Nanobody mutations against a nucleoid-associated protein

The binder covered a patch of helix, loop and a little strand on a nucleoid-associated protein from a marine sediment metagenome. This surface combined exposed leucines, several acidic side chains and a small loop of glycine and alanine. No experiment stood behind the structures or the binding outcomes; all were computed predictions.

Target sequence: MNKKIVGESGAGLVKITLNYLGKAIQVEIDDLIFKETDKQLVSDLFVAALNNVFEKYDTIIKEQIAKTYGIGKNTSLPPLMPGTNGFKN

Starting nanobody: QVQLQESGGGLVQPGGSLRLSCAASGFTISNSLLRWYRQAPGEEREFVAFINRDGDYTNYADSVKGRFTISRDNGKNTLYLQMNSLKPEDTAVYFCVAVSRRARTSWGQGTQVTVSS

Predicted structure:
Amino acid sequence: MNKKIVGESGAGLVKITLNYLGKAIQVEIDDLIFKETDKQLVSDLFVAALNNVFEKYDTIIKEQIAKTYGIGKNTSLPPLMPGTNGFKN
Amino acid sequence: QVQLQESGGGLVQPGGSLRLSCAASGFTISNSLLRWYRQAPGEEREFVAFINRDGDYTNYADSVKGRFTISRDNGKNTLYLQMNSLKPEDTAVYFCVAVSRRARTSWGQGTQVTVSS
Repeated sequence: MNKKIVGESGAGLVKITLNYLGKAIQVEIDDLIFKETDKQLVSDLFVAALNNVFEKYDTIIKEQIAKTYGIGKNTSLPPLMPGTNGFKN
Repeated sequence: QVQLQESGGGLVQPGGSLRLSCAASGFTISNSLLRWYRQAPGEEREFVAFINRDGDYTNYADSVKGRFTISRDNGKNTLYLQMNSLKPEDTAVYFCVAVSRRARTSWGQGTQVTVSS
């Protein structure tokens, strides 16, 4: 489960999930949204959820890059990801 | 300035009733999606009730159906939750939430409801 990053908006009314490659893999929509007739309100919630998940992705991937290249870690530890998920597809 | 203020919480015996109010200031609730949530200590926040903008559609969590009634008074700019037949498991901090255009989400500060003998 360490492959998922979840963003949300509207106190959880819309949730969008990315994997660590930045691909969107799931959108969860509260039933309330399907009952709402204000299209602009609904659209705003999706935009906000997208921006939220993109911000989280940026933070997490930058931390992963720093960890992979040894920034701020013990120099006595070998690389943990030889040639696989550490190089993204 | 946008604010939501809950009131009406307190200590009540099982089987009792409370009416929560959520007064909005700095915006009108007529353009907002309105919900009640609750959170008991150490638990995740839980949906309680929803009312649409026109007030003609409501929905409730299964655990409160038939006991709780959500309503809104756009003229008083206030959201209500009538809670009847209260049980100890209803003990929580209750929050009102308004969700508006531009994804503006406003939370009240919460009001404590405690159901205990």

Residues were numbered sequentially along each chain, not by an antibody scheme. Each mutant was made from, and compared with, the incumbent, the best design up to that point.

1. Per the model, binding with asparagine in place of Arg102 and threonine in place of Ala103 moved downward. In the binder's CDR3, the backbone of Arg102 had hydrogen-bonded to target Asp44, and Ala103 had rested on target Leu45. The mutant had no reliable pose, and neither mutation could be singled out.

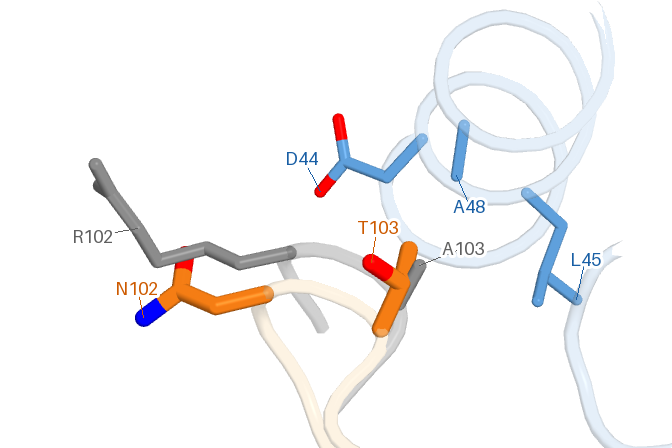
Asn102 and Thr103 near target Asp44, Leu45 and Ala48, with old side chains gray, new ones orange and target residues blue. Dashes in these pictures mark polar contacts in a single prediction; only those that persist from model to model count as bonds in the text.

2. Where asparagine stood in place of Ser100, predicted affinity slipped. This CDR3 serine had only grazed target Leu41, and the mutant could not be placed confidently. So faint a contact did little to explain the loss.

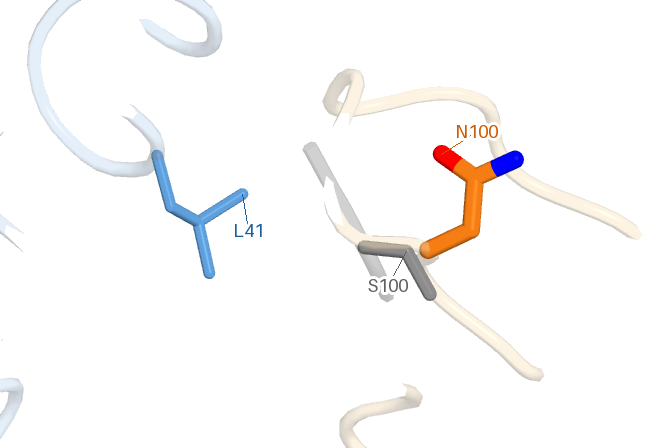
Asparagine in place of Ser100, beside target Leu41.

3. In silico, tyrosine in place of Val99 lowered affinity sharply. The CDR3 valine had fitted against target Gly10, Leu13 and Leu45. No dependable pose emerged, perhaps because an aromatic ring needed more room than that space offered.

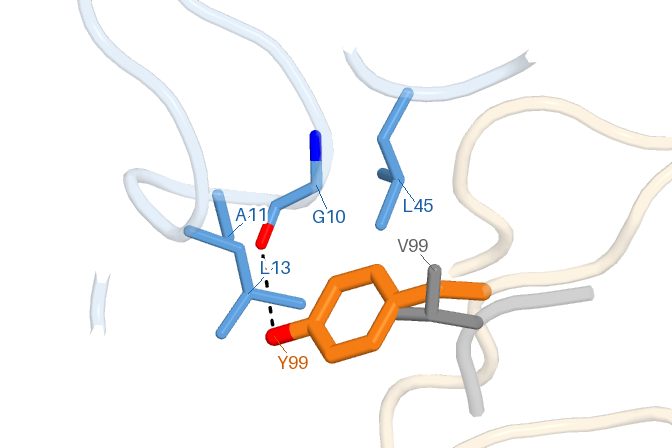
Tyrosine in place of Val99, with target Gly10, Ala11, Leu13 and Leu45.

4. Next came phenylalanine in place of Arg101, which worsened modelled binding. The CDR3 arginine had formed a salt bridge with target Asp38 while lying along Gln40 and Leu41. The new pose was uncertain, but a phenyl ring could not have supplied that charge pairing.

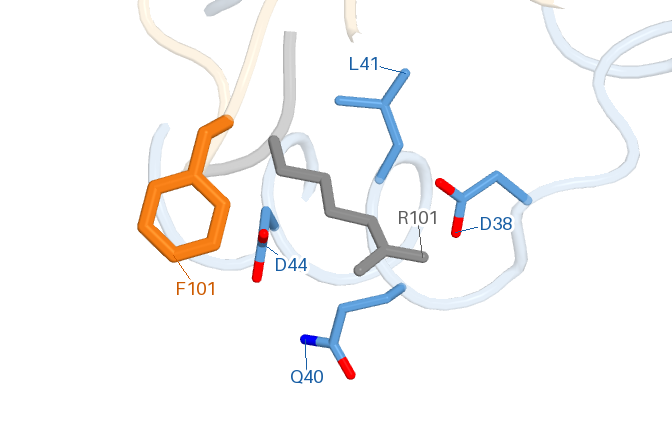
Phenylalanine in place of Arg101, with target Asp38, Gln40, Leu41 and Asp44.

5. Here was what tyrosine in place of Arg102 did: it lowered computed affinity and left the pose unresolved. The arginine's hydrogen bond to target Asp44 had come from its backbone, so any side-chain effect was probably indirect, through loop shape or charge.

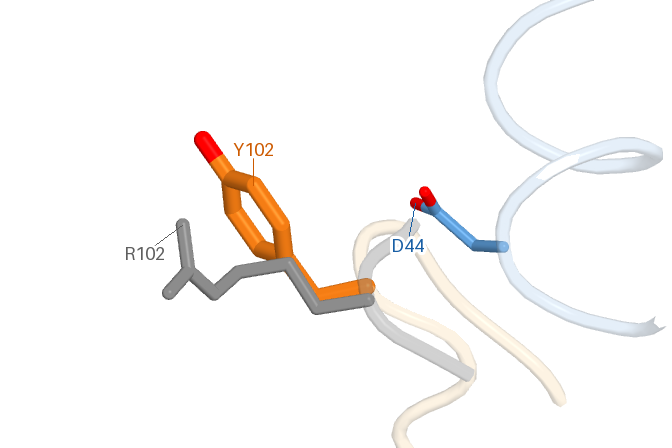
Tyrosine in place of Arg102, near target Asp44.

6. Lysine in place of Arg102 was about neutral for predicted binding, and the incumbent stayed. The backbone hydrogen bond to target Asp44 survived. Set beside the asparagine and tyrosine mutants, this suggested that a long, positive side chain suited this acidic neighborhood.

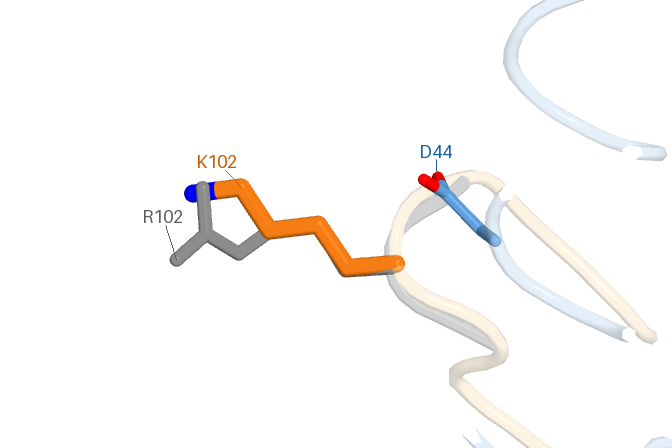
Lysine in place of Arg102, near target Asp44.

7. With histidine in place of Arg35 and tyrosine in place of Ser100, modelled binding moved far downward. The binder's Arg35, in CDR1, had lain against target Leu13 and Leu32 and paired with Asp30, while Ser100 had brushed target Leu41. No trustworthy pose remained, and either mutation could have been responsible.

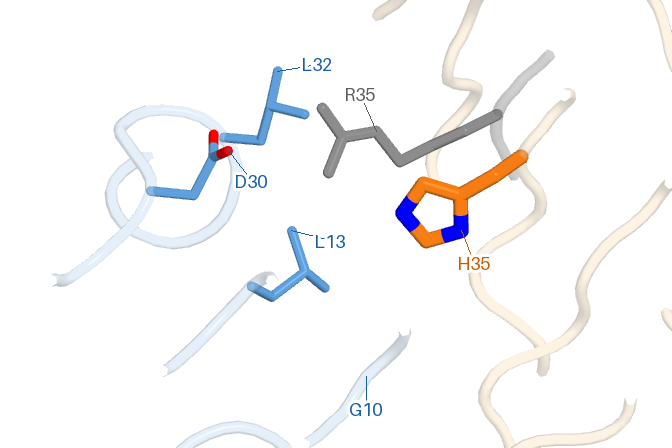
Histidine in place of Arg35, with target Gly10, Leu13, Asp30 and Leu32.

8. Where methionine stood in place of Ile51, predicted affinity climbed, and this mutant became the incumbent. Neither residue at this CDR2 position touched the target consistently. Elsewhere, the binder's Arg35 gained hydrogen bonds to the backbone of target Gly10 and Ala11, and its Ala103 met target Asp44. The salt bridges from Arg35 to target Asp30 and from Arg53 to target Glu36 were lost, as was Leu33's contact with that glutamate. Methionine may have acted by shifting its neighbors, though the contacts left the cause unclear.

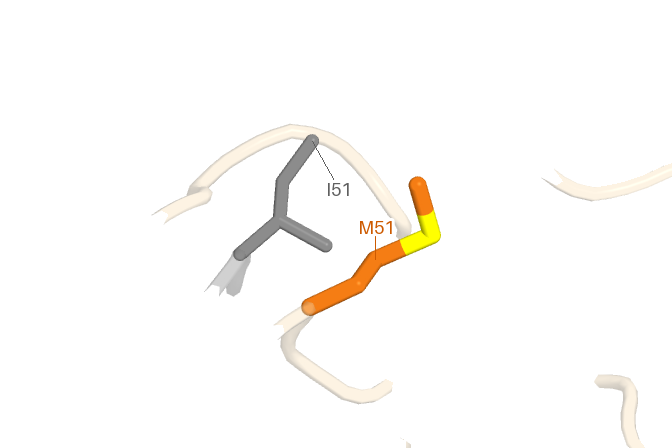
Methionine in place of Ile51, with no target residue close enough to draw.

9. In silico, aspartate in place of Thr105 lowered affinity severely. The CDR3 threonine had nestled against target Gly10 and Ala11, hydrogen-bonding to the glycine's backbone. The mutant lacked a credible pose, plausibly because burying a carboxylate against this uncharged loop was costly.

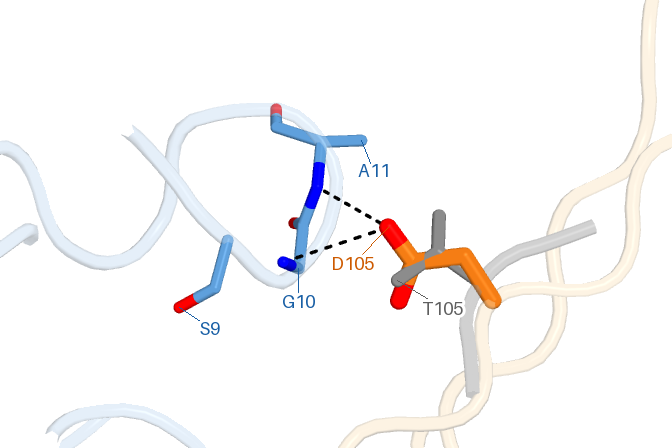
Aspartate in place of Thr105, with target Ser9, Gly10 and Ala11.

10. Next came asparagine in place of Phe50, which improved modelled binding and joined Met51 in the incumbent. The CDR2 phenylalanine had simply leaned on target Leu32; asparagine kept that contact and added a hydrogen bond to target Asp30. A small amide apparently suited this border between greasy and acidic surface. The binder's Leu33 gained contacts with target Leu13 and Leu32, and its Arg35 recovered the Asp30 salt bridge. Lost were the links from Arg35 to target Gly10, Phe47 to target Leu32 and Arg53 to target Asp38.

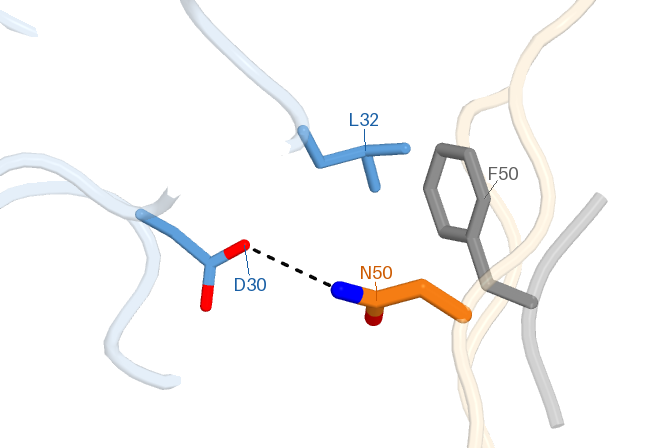
Asparagine in place of Phe50, with target Asp30 and Leu32.

11. Here was what methionine in place of Asn52 and histidine in place of Ala103 did: they cut computed affinity steeply. In CDR2, methionine reached target Leu32 and Lys35, where asparagine had only skimmed Leu32. Histidine, however, held no stable contact, giving up alanine's seat on target Leu45. The binder's Val99 also left Leu45, Arg35 lost its bond to target Ala11, and Arg53 lost packing on target Glu36. Uncovering Leu45 was a plausible cause, but the mutations were not tested separately.

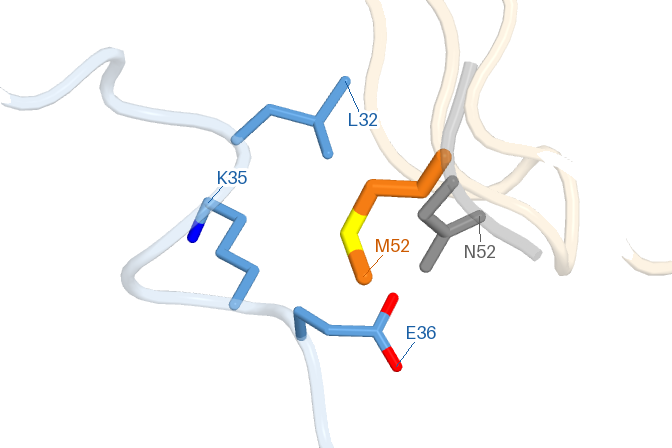
Methionine in place of Asn52, with target Leu32, Lys35 and Glu36.

12. Lysine in place of Leu33 was strongly unfavorable for predicted binding. This CDR1 leucine had sat among target Leu13, Leu32 and Leu41. The mutant found no convincing pose, consistent with the cost of putting a charge into a hydrophobic cluster.

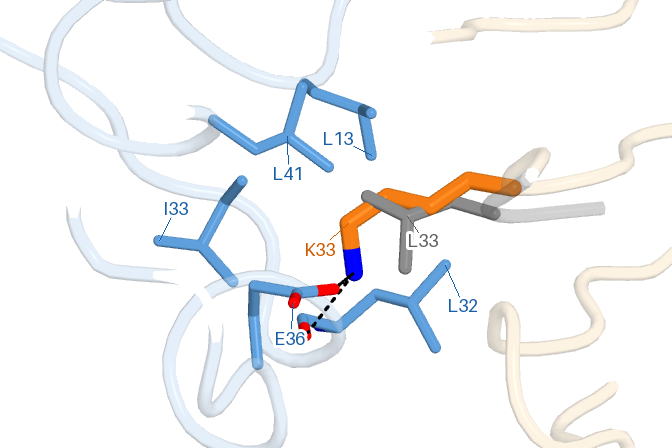
Lysine in place of Leu33, with target Leu13, Leu32, Ile33, Glu36 and Leu41.

13. Per the model, binding with phenylalanine in place of Leu33 moved downward. The ring kept the target's leucines and also reached its Ile33 and Glu36, while the binder's Arg53 and Ala103 picked up target Leu41 and Asp44, respectively. Yet Arg35 lost its bond to target Ala11, Val99 left target Leu45, and Arg101 left target Gln40. The added bulk seemed to unsettle the surrounding interface.

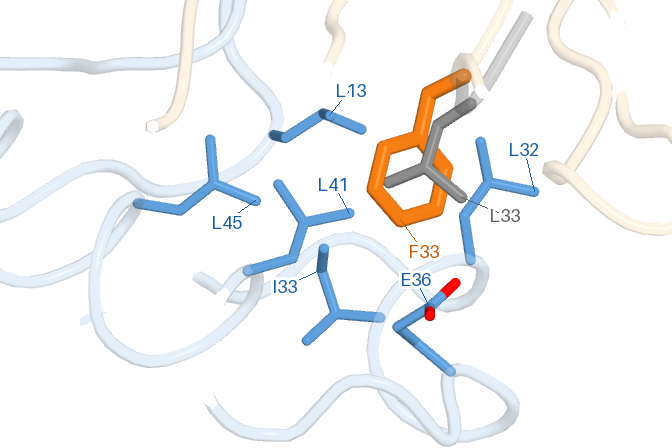
Phenylalanine in place of Leu33, with target Leu13, Leu32, Ile33, Glu36, Leu41 and Leu45.

14. Where tyrosine stood in place of Arg53, predicted affinity slipped. The CDR2 arginine had packed against target Glu36 and formed a salt bridge with it. Tyrosine lay against Glu36 and Asp38 and bonded to Glu36 through its own backbone, and the binder's Asn52 gained a hydrogen bond to the backbone of target Lys35. These additions apparently did not repay the lost positive charge.

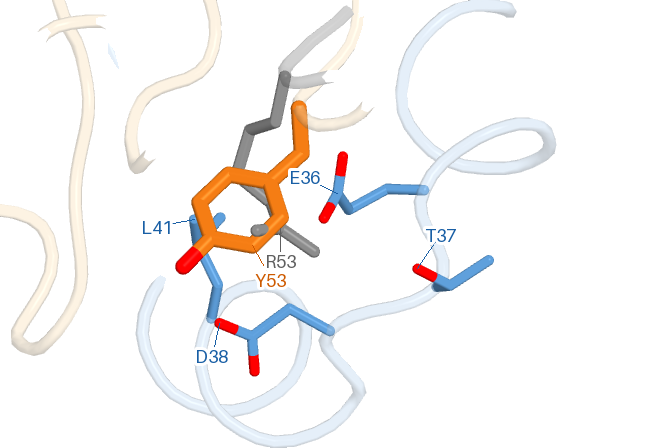
Tyrosine in place of Arg53, with target Glu36, Thr37, Asp38 and Leu41.

15. In silico, tyrosine in place of Leu33 lowered affinity greatly. It touched the same target residues as phenylalanine had, and hydrogen-bonded to Glu36. Arg53 and Ala103 made the same gains as in that mutant, and Thr105 bonded to target Gly10. However, Arg35 came off target Leu13, Arg53 lost packing on target Glu36, and Val99 again left target Leu45. Crowding probably contributed, perhaps worsened by a partly buried hydroxyl.

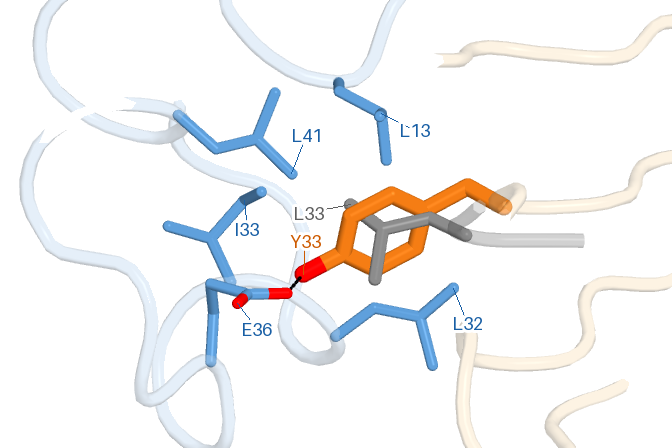
Tyrosine in place of Leu33, with target Leu13, Leu32, Ile33, Glu36 and Leu41.

16. Next came glutamine in place of Arg35 and threonine in place of Val99, which together improved modelled binding and were kept. Glutamine gave up the salt bridge to target Asp30, retained Leu13 and the Ala11 backbone bond, and added a hydrogen bond to the Gly10 backbone. Threonine kept target Gly10 but released Leu13 and Leu45. The binder's Asn52 now met target Leu32 and bonded to the Lys35 backbone, while the backbone of its Arg53 bonded to target Glu36. Shorter or more polar side chains may have let the binder settle better, but neither mutation could be credited alone.

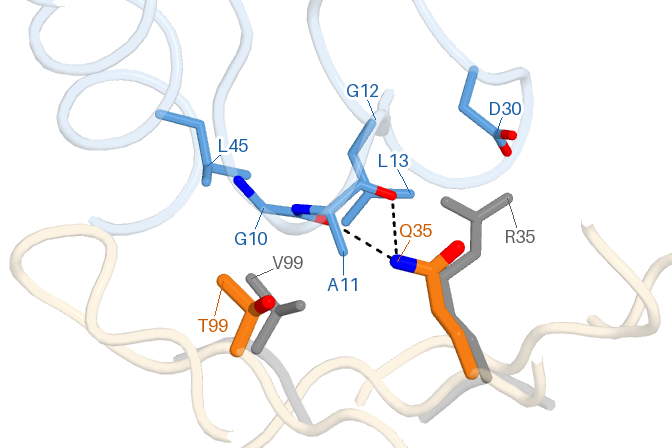
Glutamine in place of Arg35 and threonine in place of Val99, with target Gly10, Ala11, Gly12, Leu13, Asp30 and Leu45.

The best design overall carried Gln35, Asn50, Met51 and Thr99. It was predicted to bind far better than the starting nanobody, with a confidently modelled interface.

Final nanobody: QVQLQESGGGLVQPGGSLRLSCAASGFTISNSLLQWYRQAPGEEREFVANMNRDGDYTNYADSVKGRFTISRDNGKNTLYLQMNSLKPEDTAVYFCVATSRRARTSWGQGTQVTVSS

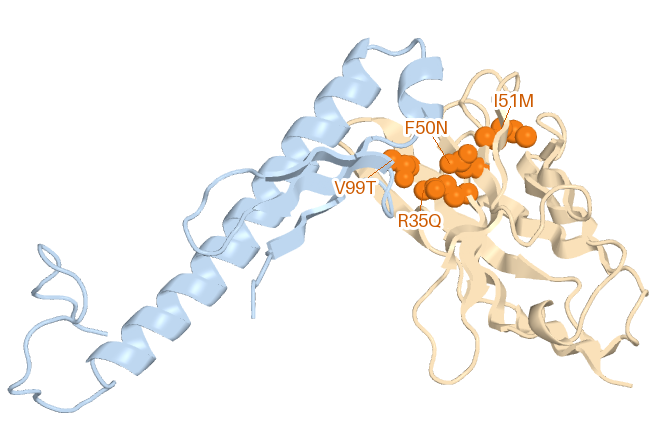
The final complex, with the target pale blue, the binder pale orange and side chains that differ from the start as orange spheres.

The predictions favored a compact hydrophobic center, with binder Leu33 among target Leu13, Leu32 and Leu41, and a small Ala103 on target Leu45. Around it they favored neutral hydrogen-bonding groups: Asn50 toward target Asp30, and Gln35, introduced with Thr99, toward the backbone of target Gly10 and Ala11. The binder's framework Tyr37 and Trp107 also held Ala11, its Tyr57 covered target Asp31, Leu32 and Lys35, and Met51 helped without steady contact. Facing the target's acidic Glu36, Asp38 and Asp44, the predictions preferred positive side chains: arginine at binder positions 53 and 101, and arginine or lysine at 102. They disfavored aromatic rings at binder positions 33, 53, 99, 101 and 102, lysine at 33, asparagine at 100 and aspartate at 105, and extra contacts alone did not ensure better predicted binding.